The target is a transcriptional regulator from Lactobacillus.

Target sequence: MMADKVEKFSEVMDQFRSYIAFSKRFYGDEIKLSNVTPQQGRTLMYIQANPGIIQRELADNFHLRNASVTNMLKNLERDGYIERKQDEKSARIKRIYITDLGKQQVVEIEKKFDAILKKLSERVDEGLIDQLLPLLKELNKEVRK

Starting minibinder: MPSAEELIDMVEAAIAELKRLGAIDDDEVRDIRETVEAHRDDKKELANLLFNLASRLADRAEDDDDEESGPLWFLFMFAWRLYKRVMSQ

In silico complex, binder last:
Amino acid sequence: MMADKVEKFSEVMDQFRSYIAFSKRFYGDEIKLSNVTPQQGRTLMYIQANPGIIQRELADNFHLRNASVTNMLKNLERDGYIERKQDEKSARIKRIYITDLGKQQVVEIEKKFDAILKKLSERVDEGLIDQLLPLLKELNKEVRK
Amino acid sequence: MPSAEELIDMVEAAIAELKRLGAIDDDEVRDIRETVEAHRDDKKELANLLFNLASRLADRAEDDDDEESGPLWFLFMFAWRLYKRVMSQ
Repeated sequence: MMADKVEKFSEVMDQFRSYIAFSKRFYGDEIKLSNVTPQQGRTLMYIQANPGIIQRELADNFHLRNASVTNMLKNLERDGYIERKQDEKSARIKRIYITDLGKQQVVEIEKKFDAILKKLSERVDEGLIDQLLPLLKELNKEVRK
Repeated sequence: MPSAEELIDMVEAAIAELKRLGAIDDDEVRDIRETVEAHRDDKKELANLLFNLASRLADRAEDDDDEESGPLWFLFMFAWRLYKRVMSQ
């Protein structure tokens, strides 16, 4: 009885792993950004989530050499996606902010992600989604007892 | 909509993965956990913390030119969507 339950739970975990393996191939083939590289896109989103971040903090987060970060920030600034402003208290510190044009690029990335999600969701019957969602919520609740 | 407790669980999972990858040390783990405790009821701060950790995970995966890059980009975008939902409250 306990061994049978363990095996059923293992099969559930196998299904999650199978879905992740498929999604890797599906989303890798579908996502294409036209105006920014994937790393530039993530950097814009990170700057939007962390307004006023300084370059050193950004380099530390992405484990990039300062020269690589410097070149990427110059390109984003040249294209109008970010601006750098001198800190109020220290002339040596420049704080980084996303611009409205940069936010428009983030919106474009969001739209492409949503389009990929929509394509995948169209393969799945809505009735199945309605059944699955509450079961996954209950599973998450039970494992946290 | 995630609870604060669910956000904390996700932060702990991100810590564990970053530590497994050698991307953070014990001092950083302590600092992150102090931030969690300072903001235990603050969903917006917890969501921002989670997104920042997810960004570090995604960046580490892209340094490896292997077959697992797609899922991390997708998971990164789910972290972004979660962040945006919490911030819109």

All structures and binding effects described here are computed predictions, not experimental measurements.

The first round changes binder Glu68 to Leu and Arg81 to Thr, and predicted binding is reduced. Arg81, on helix 4, forms a salt bridge with target Asp114, whereas neither new residue keeps a steady contact. Threonine is short and uncharged, so the missing charge pair is a likely cost. The starting design remains the running best.

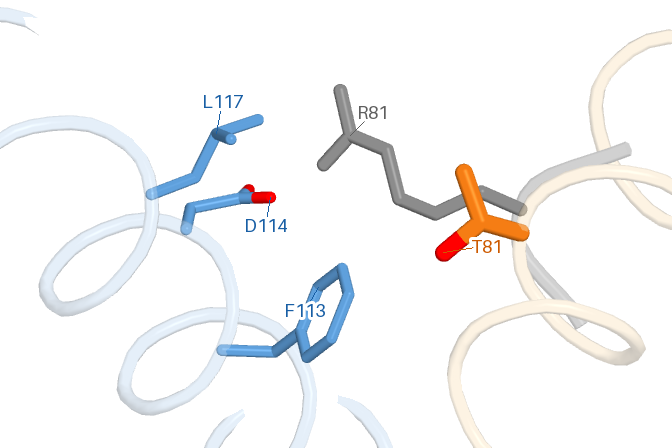
Arg81 to Thr, with the old side chain in gray, the new one in orange, and target Phe113, Asp114 and Leu117 in blue. These views use one predicted model apiece and draw its polar contacts as dashes; the text goes by what most predictions agree on, which may be fewer bonds.

With Ser69 to Leu and Phe76 to Asn, both on helix 4, the design ranks lower. Leu69 gains contact with target Tyr27, but where Phe76 lies against target Arg42 and Met45, the small, polar asparagine reaches only Arg42. Uncovering the nonpolar methionine may outweigh the gain.

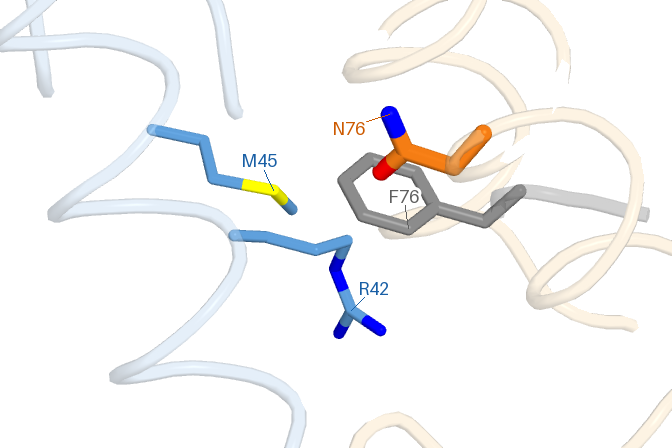
Phe76 to Asn beside target Arg42 and Met45.

Asp59 to Phe and Gly70 to Phe together improve predicted binding. In the loop before helix 4, Asp59 hydrogen-bonds to target Gln39 and touches Phe62; the ring instead spreads across target Gln39, Arg42, Thr43, Phe62 and Leu64. On helix 4, Phe70 covers target Ser23, Lys24 and Tyr27, where glycine only grazes Lys24. Either ring could help by burying more surface, and both are carried forward.

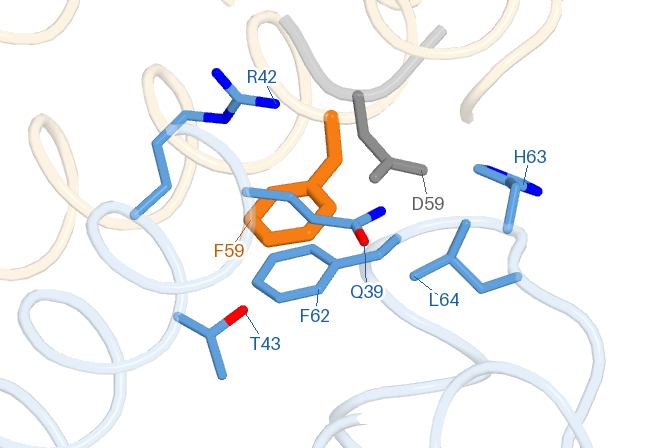
Asp59 to Phe among target Gln39, Arg42, Thr43, Phe62 and Leu64.

Changing Phe76 to Trp and Met77 to Phe gives a design that ranks worse than the running best. Trp76 keeps the same partners, but Phe77 touches only target Phe113, losing methionine's contacts with target Met45 and Ile109. A flexible chain may fit between these residues better than a rigid ring.

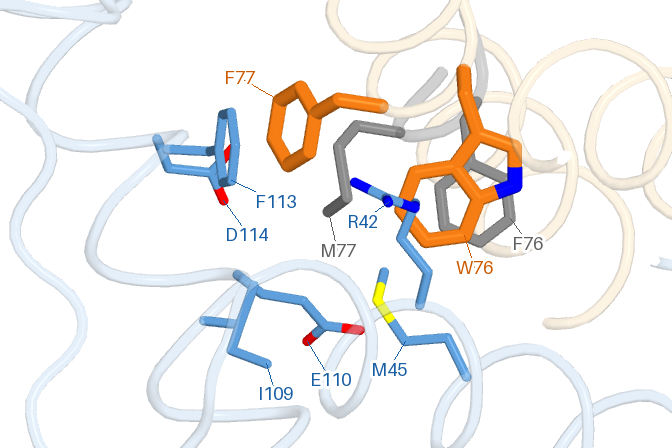
Met77 to Phe and Phe76 to Trp, facing target Arg42, Met45, Ile109 and Phe113.

After Ala23 to Val and Phe70 to Arg, predicted binding is essentially unchanged, and neither is kept. Binder loop residue 23 loses its backbone hydrogen bond to target His63, and Arg70 merely brushes target Tyr27 and Gly28. The packing of Phe70 therefore appears dispensable here.

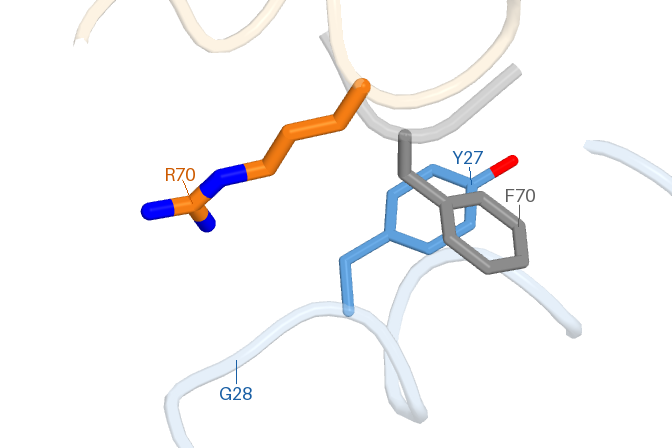
Phe70 to Arg near target Tyr27 and Gly28, with the old binder overlaid on the new pose.

The next round pairs Arg56 to Met with Phe74 to Gln, and ranks lower. On helix 3, Met56 trades a hydrogen bond to the backbone of target Asn61 for contact with Phe62. On helix 4, Gln74 leaves target Phe113, Ile116 and Leu117 to touch Tyr27 and hydrogen-bond to Ser23, while binder Phe78 also lets go of that hydrophobic patch. The new polar contact probably cannot repay these losses.

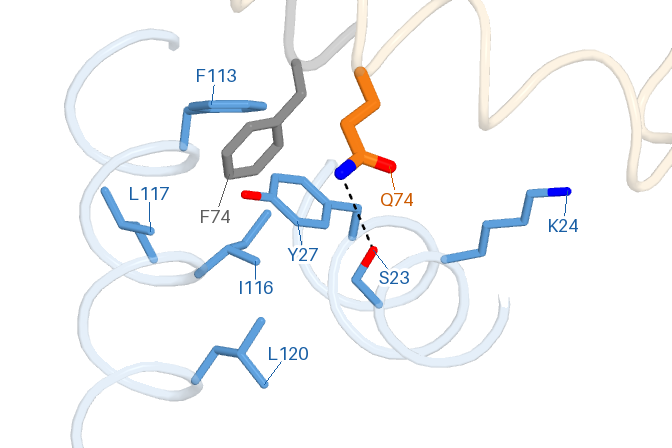
Phe74 to Gln with target Ser23, Tyr27, Phe113, Ile116 and Leu117.

Arg56 to Ala with Phe76 to Trp reduces predicted binding. Alanine cannot make arginine's hydrogen bond to target Asn61. Trp76 again meets target Arg42 and Met45, but its helix 4 neighbours lose contacts with target Tyr27, Ile116 and Leu117, perhaps because the larger ring nudges the helix.

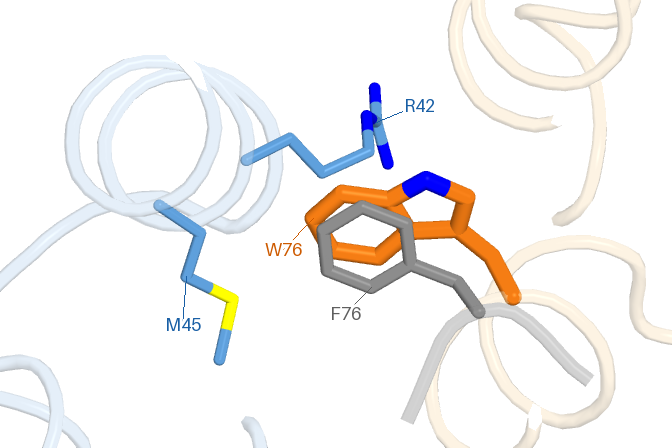
Phe76 to Trp against target Arg42 and Met45.

Phe70 to Glu and Phe78 to Leu leave the ranking about level, so the running best stands. Glu70 only skims the target around Tyr27. Leu78, on helix 4, holds target Phe113 but releases Leu117, which binder Arg81 picks up. That handover may compensate, and position 70 again looks tolerant.

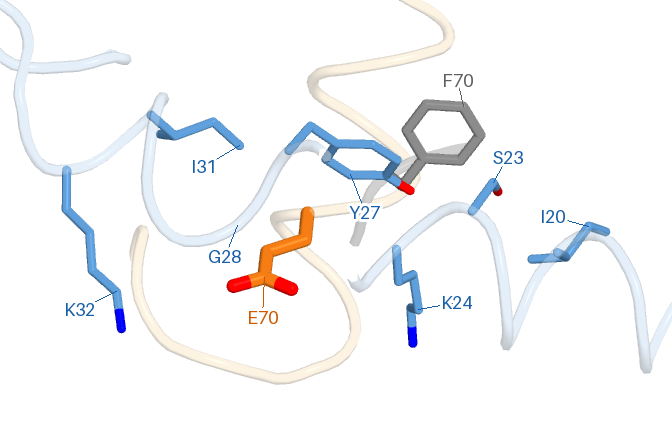
Phe70 to Glu near target Ser23, Lys24, Tyr27, Gly28, Ile31 and Lys32.

With Asn48 to Tyr and Ala58 to Leu, the binder ranks worse. Tyr48, on helix 3, hydrogen-bonds to target Asn50 instead of the backbone of Ala49, and Leu58 in the loop settles against target Arg42. Binder Asn52, Phe59 and Trp73 each lose a contact, suggesting that the added bulk disturbs the fit.

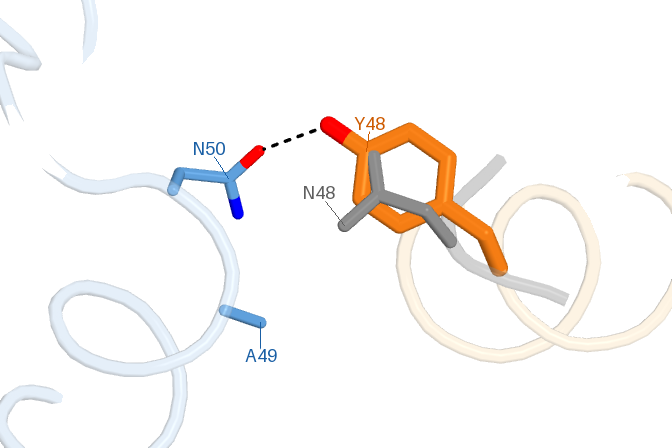
Asn48 to Tyr beside target Ala49 and Asn50.

Trp73 to Tyr and Phe74 to Leu, on helix 4, rank higher and both enter the running best. Tyr73 retains target Tyr27, Ile31 and Phe113 but not Ile116, and Leu74 retains only Phe113. Binder Phe59 also loses some packing. Smaller side chains might seat more comfortably, but the contacts do not explain the gain.

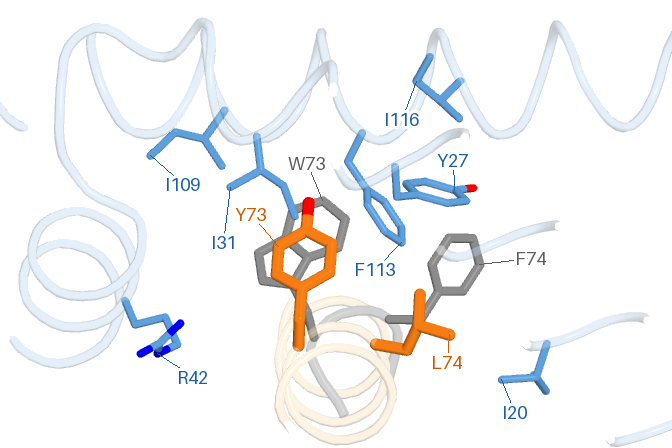
Trp73 to Tyr and Phe74 to Leu among target Tyr27, Ile31, Phe113 and Ile116.

Tyr73 to Phe with Met77 to Val sharply reduces predicted binding. Phe73 keeps tyrosine's partners, while the short Val77 loses target Met45 and Ile109, as Phe77 does. Binder Leu74 and Phe78 also come off target Phe113. Methionine's reach seems important, though the missing tyrosine hydroxyl may contribute.

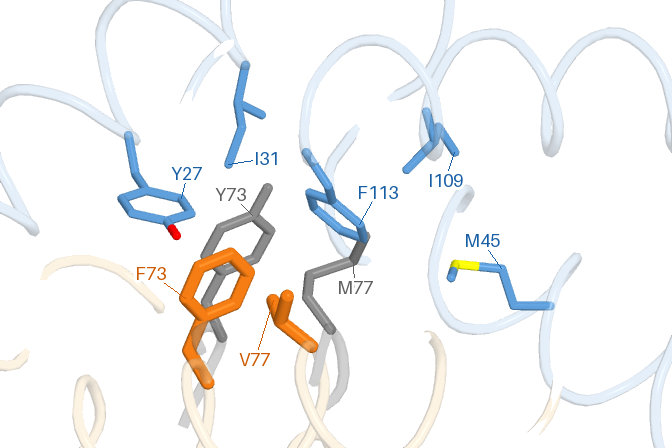
Tyr73 to Phe and Met77 to Val with target Tyr27, Ile31, Met45, Ile109 and Phe113.

A round combining Phe70 to Ile and Phe76 to Tyr ranks lower. Ile70 keeps only target Lys24. Tyr76 preserves its packing and adds a hydrogen bond to the backbone of target Arg42, but binder Tyr73 leaves target Tyr27 and Phe113 for Pro38. Accommodating the hydroxyl may come at the expense of aromatic packing nearby.

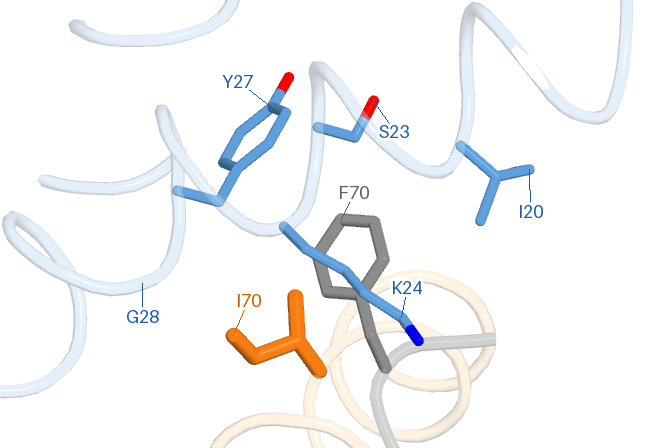
Phe70 to Ile near target Ser23, Lys24 and Tyr27.

After Phe59 to Glu and Phe70 to Met, predicted binding is greatly reduced. Glu59 still touches target Phe62 and adds a hydrogen bond to Gln39 and a salt bridge with Arg42, while Met70 rests on target Lys24 and Gly28. However, the binder shifts position, and its Tyr73 and Leu74 lose target Phe113. The polar pairs apparently do not replace the hydrophobic fit.

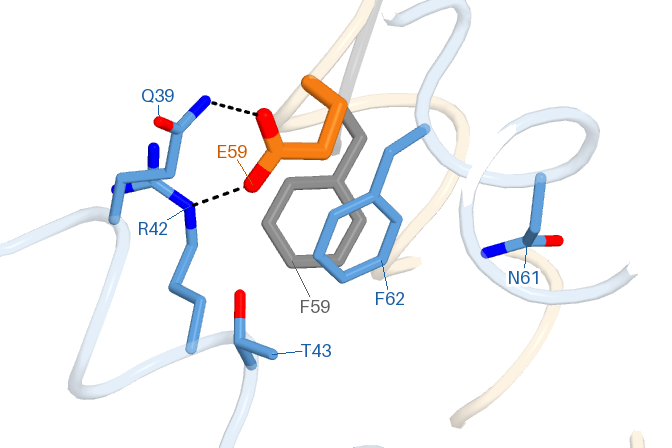
Phe59 to Glu with target Gln39, Arg42 and Phe62.

The loop substitutions Arg60 to Gln and Asp64 to Trp leave predicted binding about the same and are not adopted. Position 60 has little contact either way. Trp64 exchanges a salt bridge with target Arg42 and a hydrogen bond to the Gln39 backbone for nonpolar contact with target Ile31 and Pro38, plausibly an even trade.

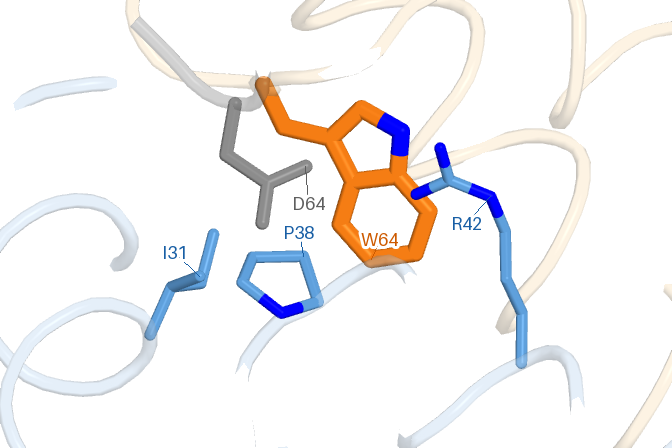
Asp64 to Trp near target Ile31, Pro38 and Arg42, with the old binder overlaid on the new pose.

With Phe59 to Gln and Arg81 to Gly, the design ranks far lower. Gln59 hydrogen-bonds to target Arg42 rather than lying against it. Gly81 gives up both target Phe113 and the salt bridge with Asp114, and glycine also tends to weaken helices. Either substitution could account for the drop.

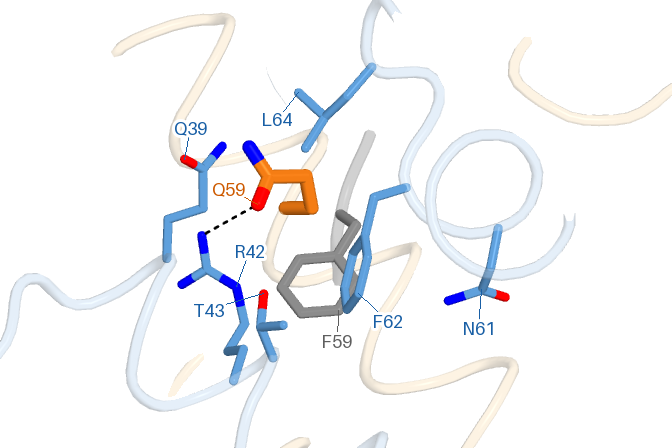
Phe59 to Gln among target Gln39, Arg42, Phe62 and Leu64.

Asn48 to Gln and Ala58 to Lys improve predicted binding, and both are kept. Binder Gln48 preserves the hydrogen bond to the backbone of target Ala49 and adds one to Asn50, whereas tyrosine makes only the latter. Lys58 reaches the backbone of target Phe62, where alanine has no lasting contact, and binder Ser55 and Arg56 gain hydrogen bonds to target Asn61. This wider network may outweigh losing the Arg81 salt bridge and the contact of Phe59 with target Phe62.

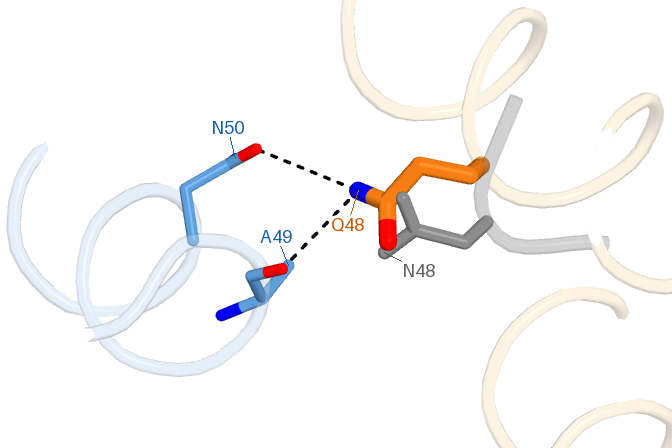
Asn48 to Gln beside target Ala49 and Asn50.

Changing Glu62 to Asp and Trp80 to Tyr makes the binder rank far worse. Asp62 in the loop gains a salt bridge with target Arg42. Tyr80, on helix 4, keeps tryptophan's contacts with target Met45, Val106 and Glu110 but hydrogen-bonds to target Gln48 instead of packing against it. Binder Lys58 loses its hydrogen bond, and Asp9 its salt bridge with target Arg144. The smaller ring may bury less surface, though the contacts do not readily explain so large a drop.

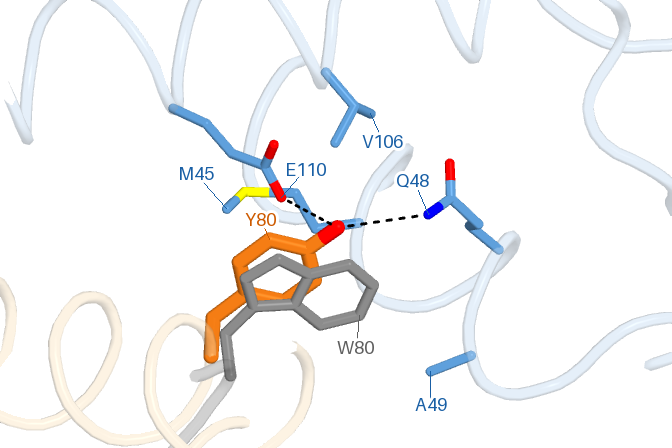
Trp80 to Tyr with target Met45, Gln48, Val106 and Glu110.

The best design overall carries Asn48 to Gln, Ala58 to Lys, Asp59 to Phe, Gly70 to Phe, Trp73 to Tyr and Phe74 to Leu. It ranks far higher than the start, and its interface is predicted with confidence.

Final sequence: MPSAEELIDMVEAAIAELKRLGAIDDDEVRDIRETVEAHRDDKKELAQLLFNLASRLKFRAEDDDDEESFPLYLLFMFAWRLYKRVMSQ

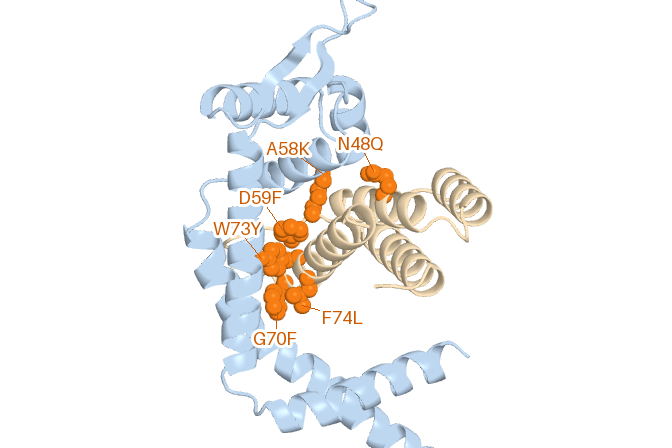
The final complex, with the target in pale blue, the binder in pale orange, and side chains that differ from the start as orange spheres.

The predictions favor a hydrophobic face on binder helix 4: Phe76 against target Arg42 and Met45, a flexible Met77 spanning target Met45, Ile109 and Phe113, and the broad Trp80 ring by target Val106 and Glu110. Tyr73 with Leu74 suits the surface around target Phe113, and Arg81 fares better than short replacements. Elsewhere on the binder, they favor an aromatic residue at 59 beside target Arg42, and long hydrogen-bond donors at 48, 56 and 58 that reach the target backbone. Position 70 tolerates either charge.

Since the substitutions come in pairs, these individual preferences are inferences. The designs to avoid, by prediction, have polar residues at 59 or 74, replacements for Phe76, Met77 or Trp80, or new salt bridges gained at the expense of hydrophobic packing.